Mutational analysis of a nanobody against a DUF2071 domain-containing protein

The target was a DUF2071 domain-containing protein from Planococcaceae.

Target sequence: MNFQKGGRTMEKPWVMAQTWRNLVFLHWPISADALRPFIPSELAIDLYDGQAWIGVVPFIADHTRLRFFFPFPIAGNYRELNVRTYVRCNGRAGVYFFSLDADSLLAVKAASAGGFLPYRYARINSGSKGSRHLFTSRPAASIHGENFRMGFTPAAGILEASKLERWLTERYCLWTKPKAILYRVDIAHAPWRLQNVHIEIAENSLAPFLPAGWNAGQPLAHFSGVQKTRFYPPVKETM

Starting nanobody, numbered sequentially along the chain: EVQLVESGGGLVQAGGSLRLSCVASGIELSWGLQAWYRQPPGNERDWVATINNGDTYYADSVKGRFTVSRDNAKNTLYLQMNSLEPEDTATYYCWDFHNSIWGQGTLVTVSS

Predicted structure:
Amino acid sequence: MNFQKGGRTMEKPWVMAQTWRNLVFLHWPISADALRPFIPSELAIDLYDGQAWIGVVPFIADHTRLRFFFPFPIAGNYRELNVRTYVRCNGRAGVYFFSLDADSLLAVKAASAGGFLPYRYARINSGSKGSRHLFTSRPAASIHGENFRMGFTPAAGILEASKLERWLTERYCLWTKPKAILYRVDIAHAPWRLQNVHIEIAENSLAPFLPAGWNAGQPLAHFSGVQKTRFYPPVKETM
Amino acid sequence: EVQLVESGGGLVQAGGSLRLSCVASGIELSWGLQAWYRQPPGNERDWVATINNGDTYYADSVKGRFTVSRDNAKNTLYLQMNSLEPEDTATYYCWDFHNSIWGQGTLVTVSS
């Protein structure tokens, strides 16, 4: 198992690990101007051929563990749907999350403690019939109007990832800014093993802060069946 | 119950000023991201201004004329609108990012 992480030092211990299963990357191009008001000013919006990108990523989180409570899982299996974009800071490329929806109250409370990550509770269902999978997310009663419903069917075979596909997916840190302080969290995982996937999006009212029609076109879509991840302690980002 | 309630809209002559308020209940606005949007008659909802912690952002059409601010003690978001133009006529909505909730809107009509 090959893990990649930014910068090499004597290995700091990871603080959380989990396995992501049945993950779908959905990506739409968008102007950087549409994103700027919603991203901390310290973070440059990362561009590919002059365009920014929105990622919508449903998956199943599995085997969630904290290093200090090994082998005790803290959240069990849960489903997640996140909305993100791609940013740069201090010479690193990474991810900025607009929202992370999960169907585990424990995961939401733990990850959103002190406002650290924008986790929200949602009613999420997933399942399969033959080779076709269904993923649906409905907001909890206190959150209005952000619905998602997609069917998908992965194709066999691991792709040789294009330059754009690597640019979208080979990200090894995230940034978050609770209470006006910018933090980086380094993430280690193997290079993505991507597959083509046929998708049918029946409903997508996510990210209502973006201009109408941001999601009207066909997204780029990629599937990965399993990815093991490790998260490292948050580091206050210095500018 | 989580709720955003806008007020302060009305009829004003071009060149005038209005201050819109958005009072939140059931959630805390402090340290969050909130925005004002507007929907002109017969048109789609447009972004107007954002406050994100200490950072503020404005659409080009309102920059220099509008100011977004937040009073954390009153749990209230404000939009100060100066030098109003007829093109500013719209229903104005406040929005809280984290909870993905909209207010009911307040109508601003700017007459020439």

All structures and outcomes were computed, and they describe the predicted quality of an interface that no experiment has tested.

1. The first variant combined L33F in CDR1 with S100M in CDR3. In the starting design, the initial reference, L33 packed against target F38 and S100 hydrogen-bonded to target E146. The result was a large predicted loss. The pose shifted, with F33 lying against target F38 and P40, and M100 against target S99 and R120. Extra bulk at 33 or the missing hydroxyl at 100 could have been responsible.

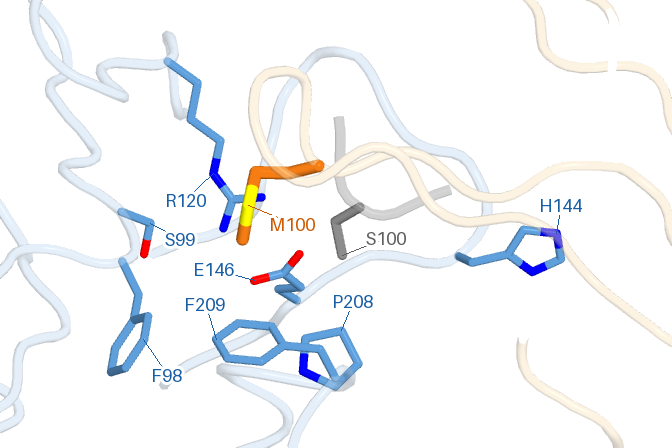
S100M near target S99, R120 and E146, with the old side chain gray, the new one orange and target residues blue. Each close-up shows one of several predicted models, with close polar atoms joined by dashes; the discussion ignores those that don't recur across predictions.

2. L33V shortened the CDR1 side chain that rested on target F38. It gave a predicted gain and became the reference. V33 only grazed F38, but binder N52 acquired a hydrogen bond to the backbone of target P37. The smaller residue may have let CDR2 settle closer to the target.

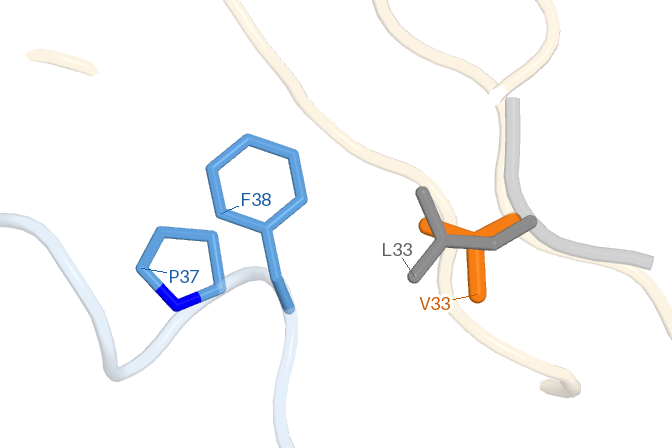
L33V beside target P37 and F38.

3. D55L in CDR2 was paired with N99S in CDR3. D55 had hydrogen-bonded to target S41, while N99 had just brushed target I143. A large predicted loss followed. L55 scarcely reached S41, S99 had no stable contact, and binder S100 lost its bond to target E146. Leucine cannot accept a hydrogen bond from serine, a plausible cost, although neither mutation was tested alone.

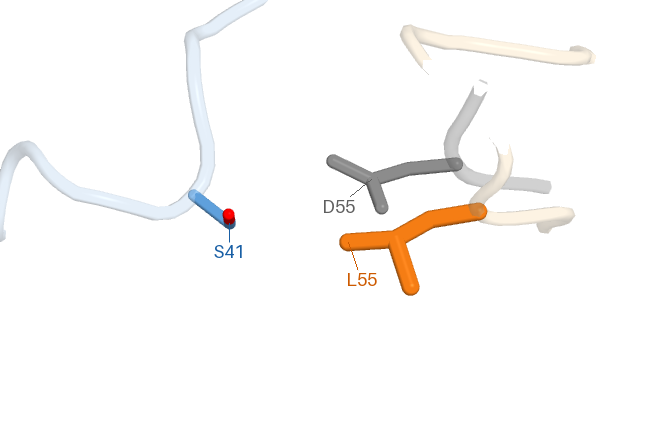
D55L beside target S41.

4. I101F placed an aromatic ring at a CDR3 position that had no persistent contact with the target. The variant showed a predicted loss and was set aside. F101 did pack against target I143, so the contacts did not explain the outcome.

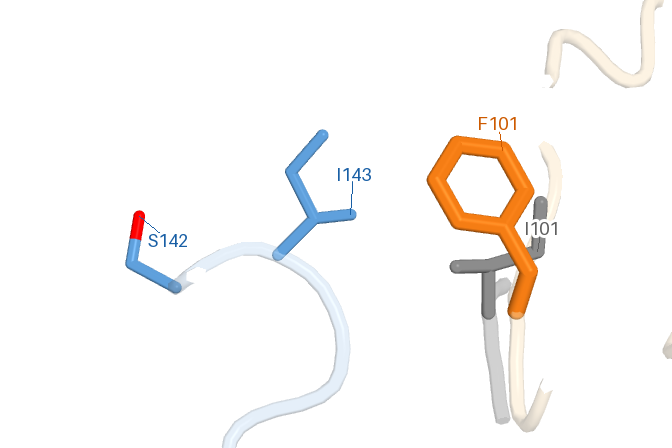
I101F near target S142 and I143.

5. Y57L removed a CDR2 ring that lay against target P37, and the accompanying I101P changed a CDR3 residue with no lasting target contact. Together they caused a large predicted loss. The complex could not be modelled with confidence, leaving the new contacts unknown. Aromatic rings pack well on proline, and that pairing was gone, but the new proline may also have distorted CDR3.

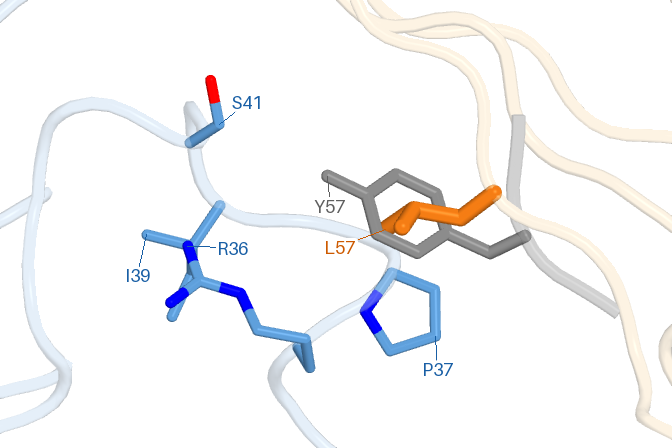
Y57L with target R36, P37, I39 and S41.

6. Two CDR2 mutations, T50I and Y57R, were made together. T50 had packed on target P37 and F38, and Y57 on P37. This variant suffered a large predicted loss. I50 kept the same partners, while R57 touched target P37 and S41 and brought a positive charge near target R36. Binder N52 lost its backbone bond, and binder F97 left target F98. Repulsion, removal of the ring and crowding at 50 were all possible causes.

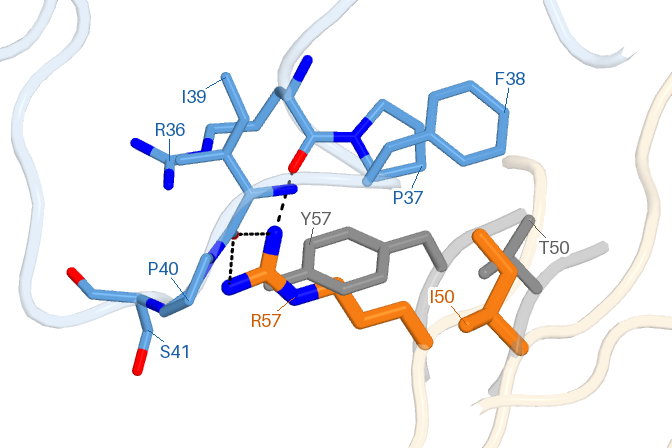
Y57R and T50I along target R36 to S41.

7. N52T replaced the CDR2 amide that hydrogen-bonded to the backbone of target P37. The predicted loss was large. T52 hardly touched P37, probably because its hydroxyl could not reach as far as the amide. New bonds from binder D55 and Y57 to the backbone of target S41 and I39, respectively, did not compensate, and D55 now sat near the like charge of target E42.

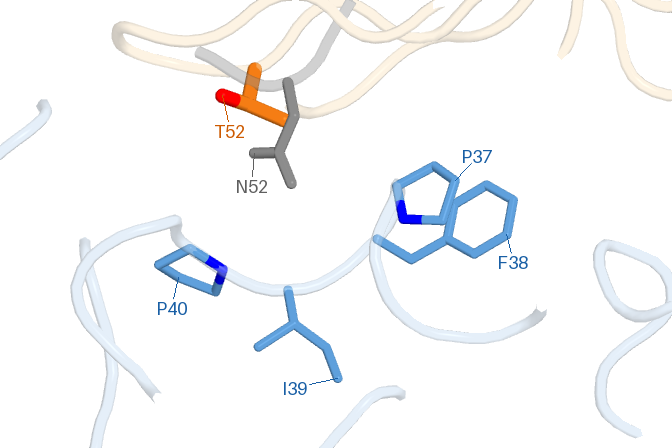
N52T beside target P37 to P40.

8. The next variant carried W31D in CDR1 and H98R in CDR3. W31 had packed on target K179 and A180, whereas H98 had only skimmed target P118 and R120. The pair yielded a predicted gain, and both mutations entered the reference. D31 remained against K179, and R98 packed on target G115. An acid near a lysine is electrostatically reasonable, but no salt bridge was seen, and the gain could not be assigned to either mutation.

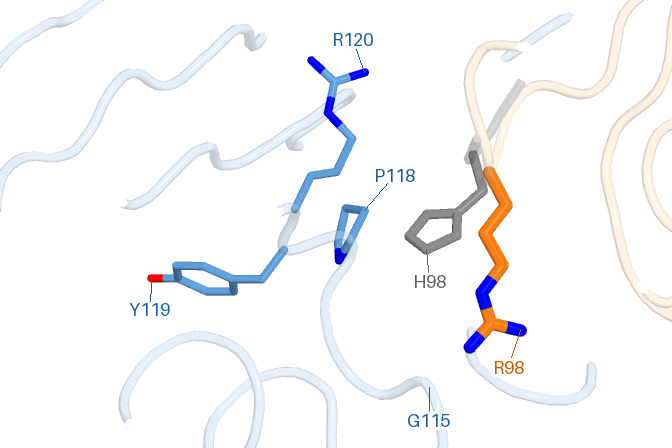
H98R near target G115, P118, Y119 and R120.

9. N53G removed a CDR2 side chain that made glancing contact with target K177 and A180. The prediction was essentially unchanged, and the reference kept N53. G53 had no steady partner, suggesting that the asparagine had contributed little.

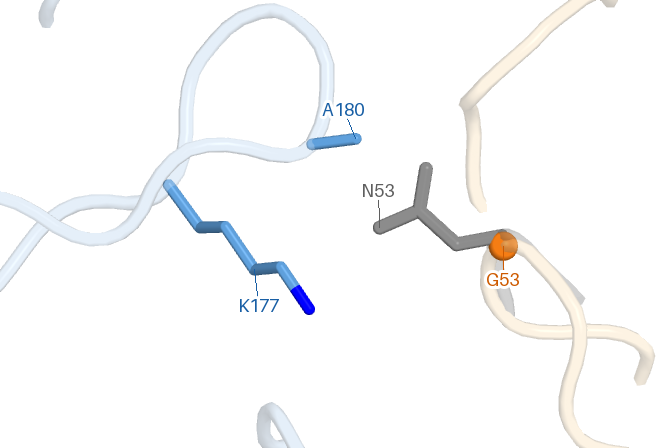
N53G near target K177 and A180.

10. F97K put a lysine in place of the CDR3 ring that packed on target F98 and F209. A predicted gain resulted, and the variant took over as the reference. K97 hydrogen-bonded to target Y96, while binder S100 lost its bond to target E146. The long, flexible lysine could apparently reach a polar partner within this aromatic patch, which may have outweighed the lost packing.

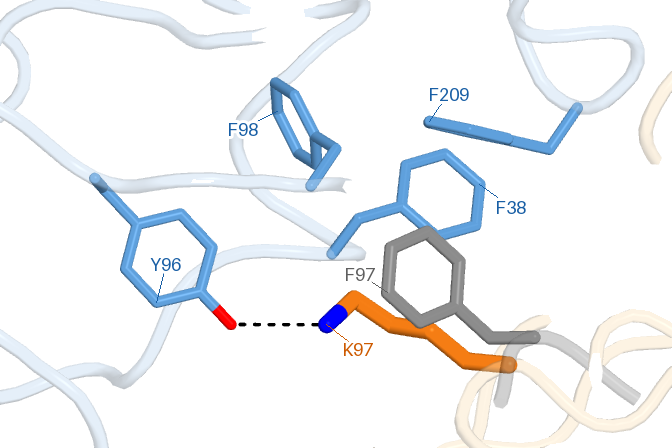
F97K among target F38, Y96, F98 and F209.

11. N52Y enlarged the CDR2 residue that by now hydrogen-bonded to the backbone of both target P37 and I39. It led to a large predicted loss. Y52 packed on target F38, I39 and P40 and bonded to target Y96, but made neither backbone bond. Taken with N52T, this suggested that a well-placed amide mattered more here than added contact surface.

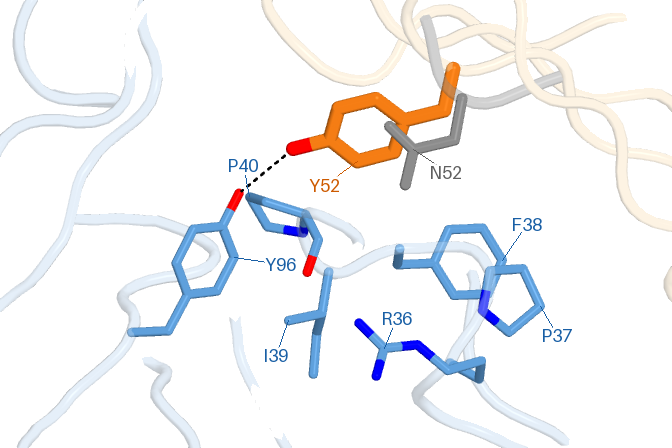
N52Y with target R36 to P40 and Y96.

12. I101L exchanged isoleucine for its isomer at a CDR3 position still without a regular target partner. There was neither a predicted gain nor a loss, and I101 was retained. L101 lightly touched target I143 and H144. This peripheral site seemed to tolerate a similar aliphatic residue better than a ring.

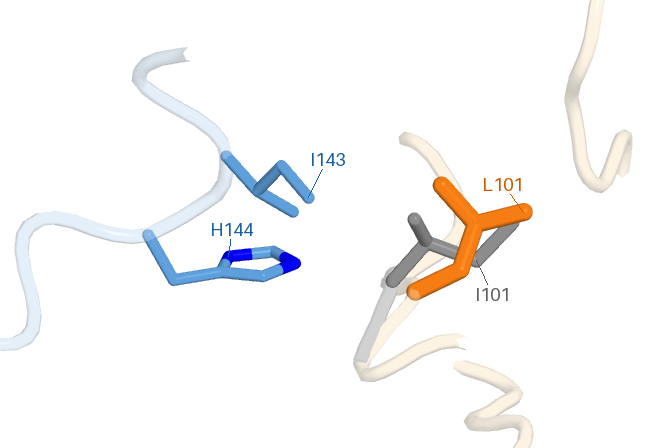
I101L near target I143 and H144.

13. Y57I substituted a branched side chain for the CDR2 tyrosine, which now lay against target R36 and P37. The outcome was a large predicted loss. I57 held only P37, and binder N52 lost both backbone bonds. A salt bridge from binder D31 to target K179 and a restored bond from binder S100 to target E146 did not offset this. The tyrosine probably helped position CDR2, consistent with the losses in every variant that replaced it.

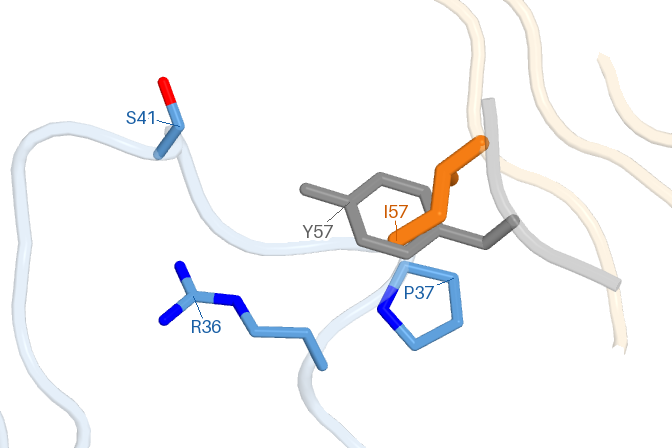
Y57I beside target R36, P37 and S41.

14. T50I was tested alone, at the CDR2 position packed against target P37 and F38. By itself it produced a large predicted loss. I50 touched the same residues, but binder Y57 no longer reached target R36. The larger side chain may have nudged its neighbour aside, or the threonine hydroxyl may have supported the local structure. The loss in variant 6 therefore could not be blamed simply on Y57R.

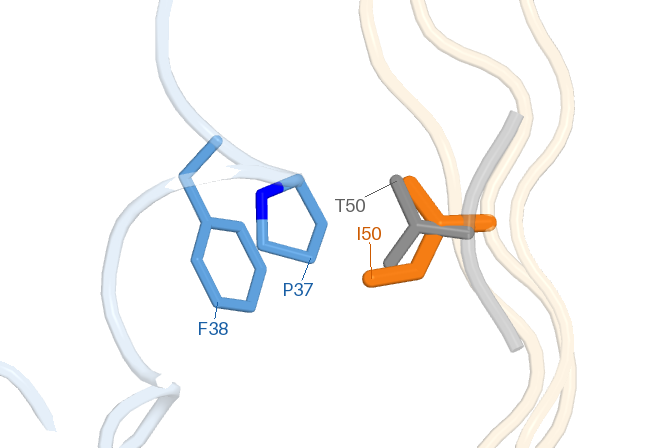
T50I against target P37 and F38.

15. D31N neutralised the CDR1 residue that packed on target K179. It left the prediction about level, so D31 stayed. N31 made the same contact, implying that the negative charge was not essential to the gain in variant 8.

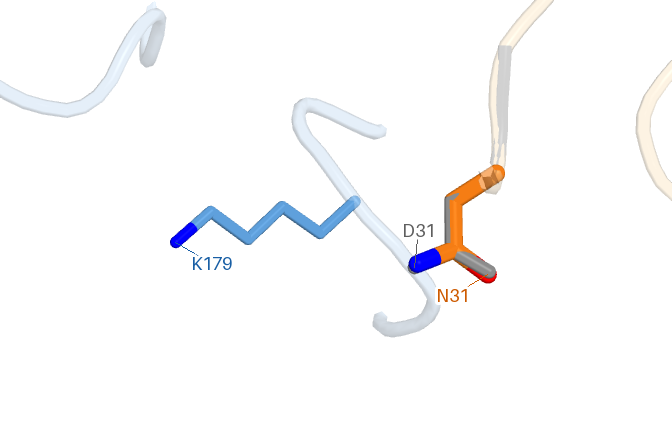
D31N beside target K179.

The best design overall was variant 10, which carried W31D, L33V, F97K and H98R. It represented a large predicted gain over the start, and its interface was modelled with confidence.

Final sequence: EVQLVESGGGLVQAGGSLRLSCVASGIELSDGVQAWYRQPPGNERDWVATINNGDTYYADSVKGRFTVSRDNAKNTLYLQMNSLEPEDTATYYCWDKRNSIWGQGTLVTVSS

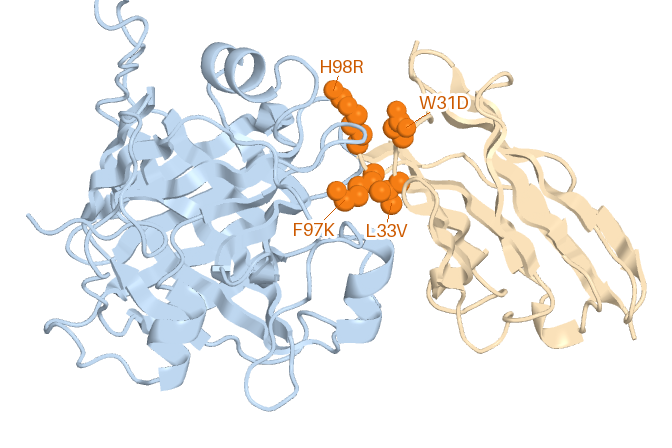
The final complex, with the target pale blue, the binder pale orange and side chains that differ from the start as orange spheres.

The predictions favored a binder closely fitted to target R36 to S41. That meant a small threonine at binder 50 against P37 and F38, an asparagine at 52 bonding to the backbone of P37 and I39, and a tyrosine at 57 across R36 and P37. Binder D55 supplied a hydrogen bond to S41, although its role was never isolated. Nearby, valine was preferred to leucine at binder 33, and lysine to phenylalanine at 97, where it reached target Y96.

Aromatic binder residues that were never varied filled out the modelled interface: W47 on target P37, W95 on F38 and F209, Y37 on F209 with a bond to its backbone, and W102 on P208. At the edges, binder S100 bonded to target R120, and positions 31, 53 and 101 accepted asparagine, glycine and leucine, respectively. The predictions argued against isoleucine at 50, phenylalanine at 101, and giving up N52 or Y57, even in exchange for new contacts.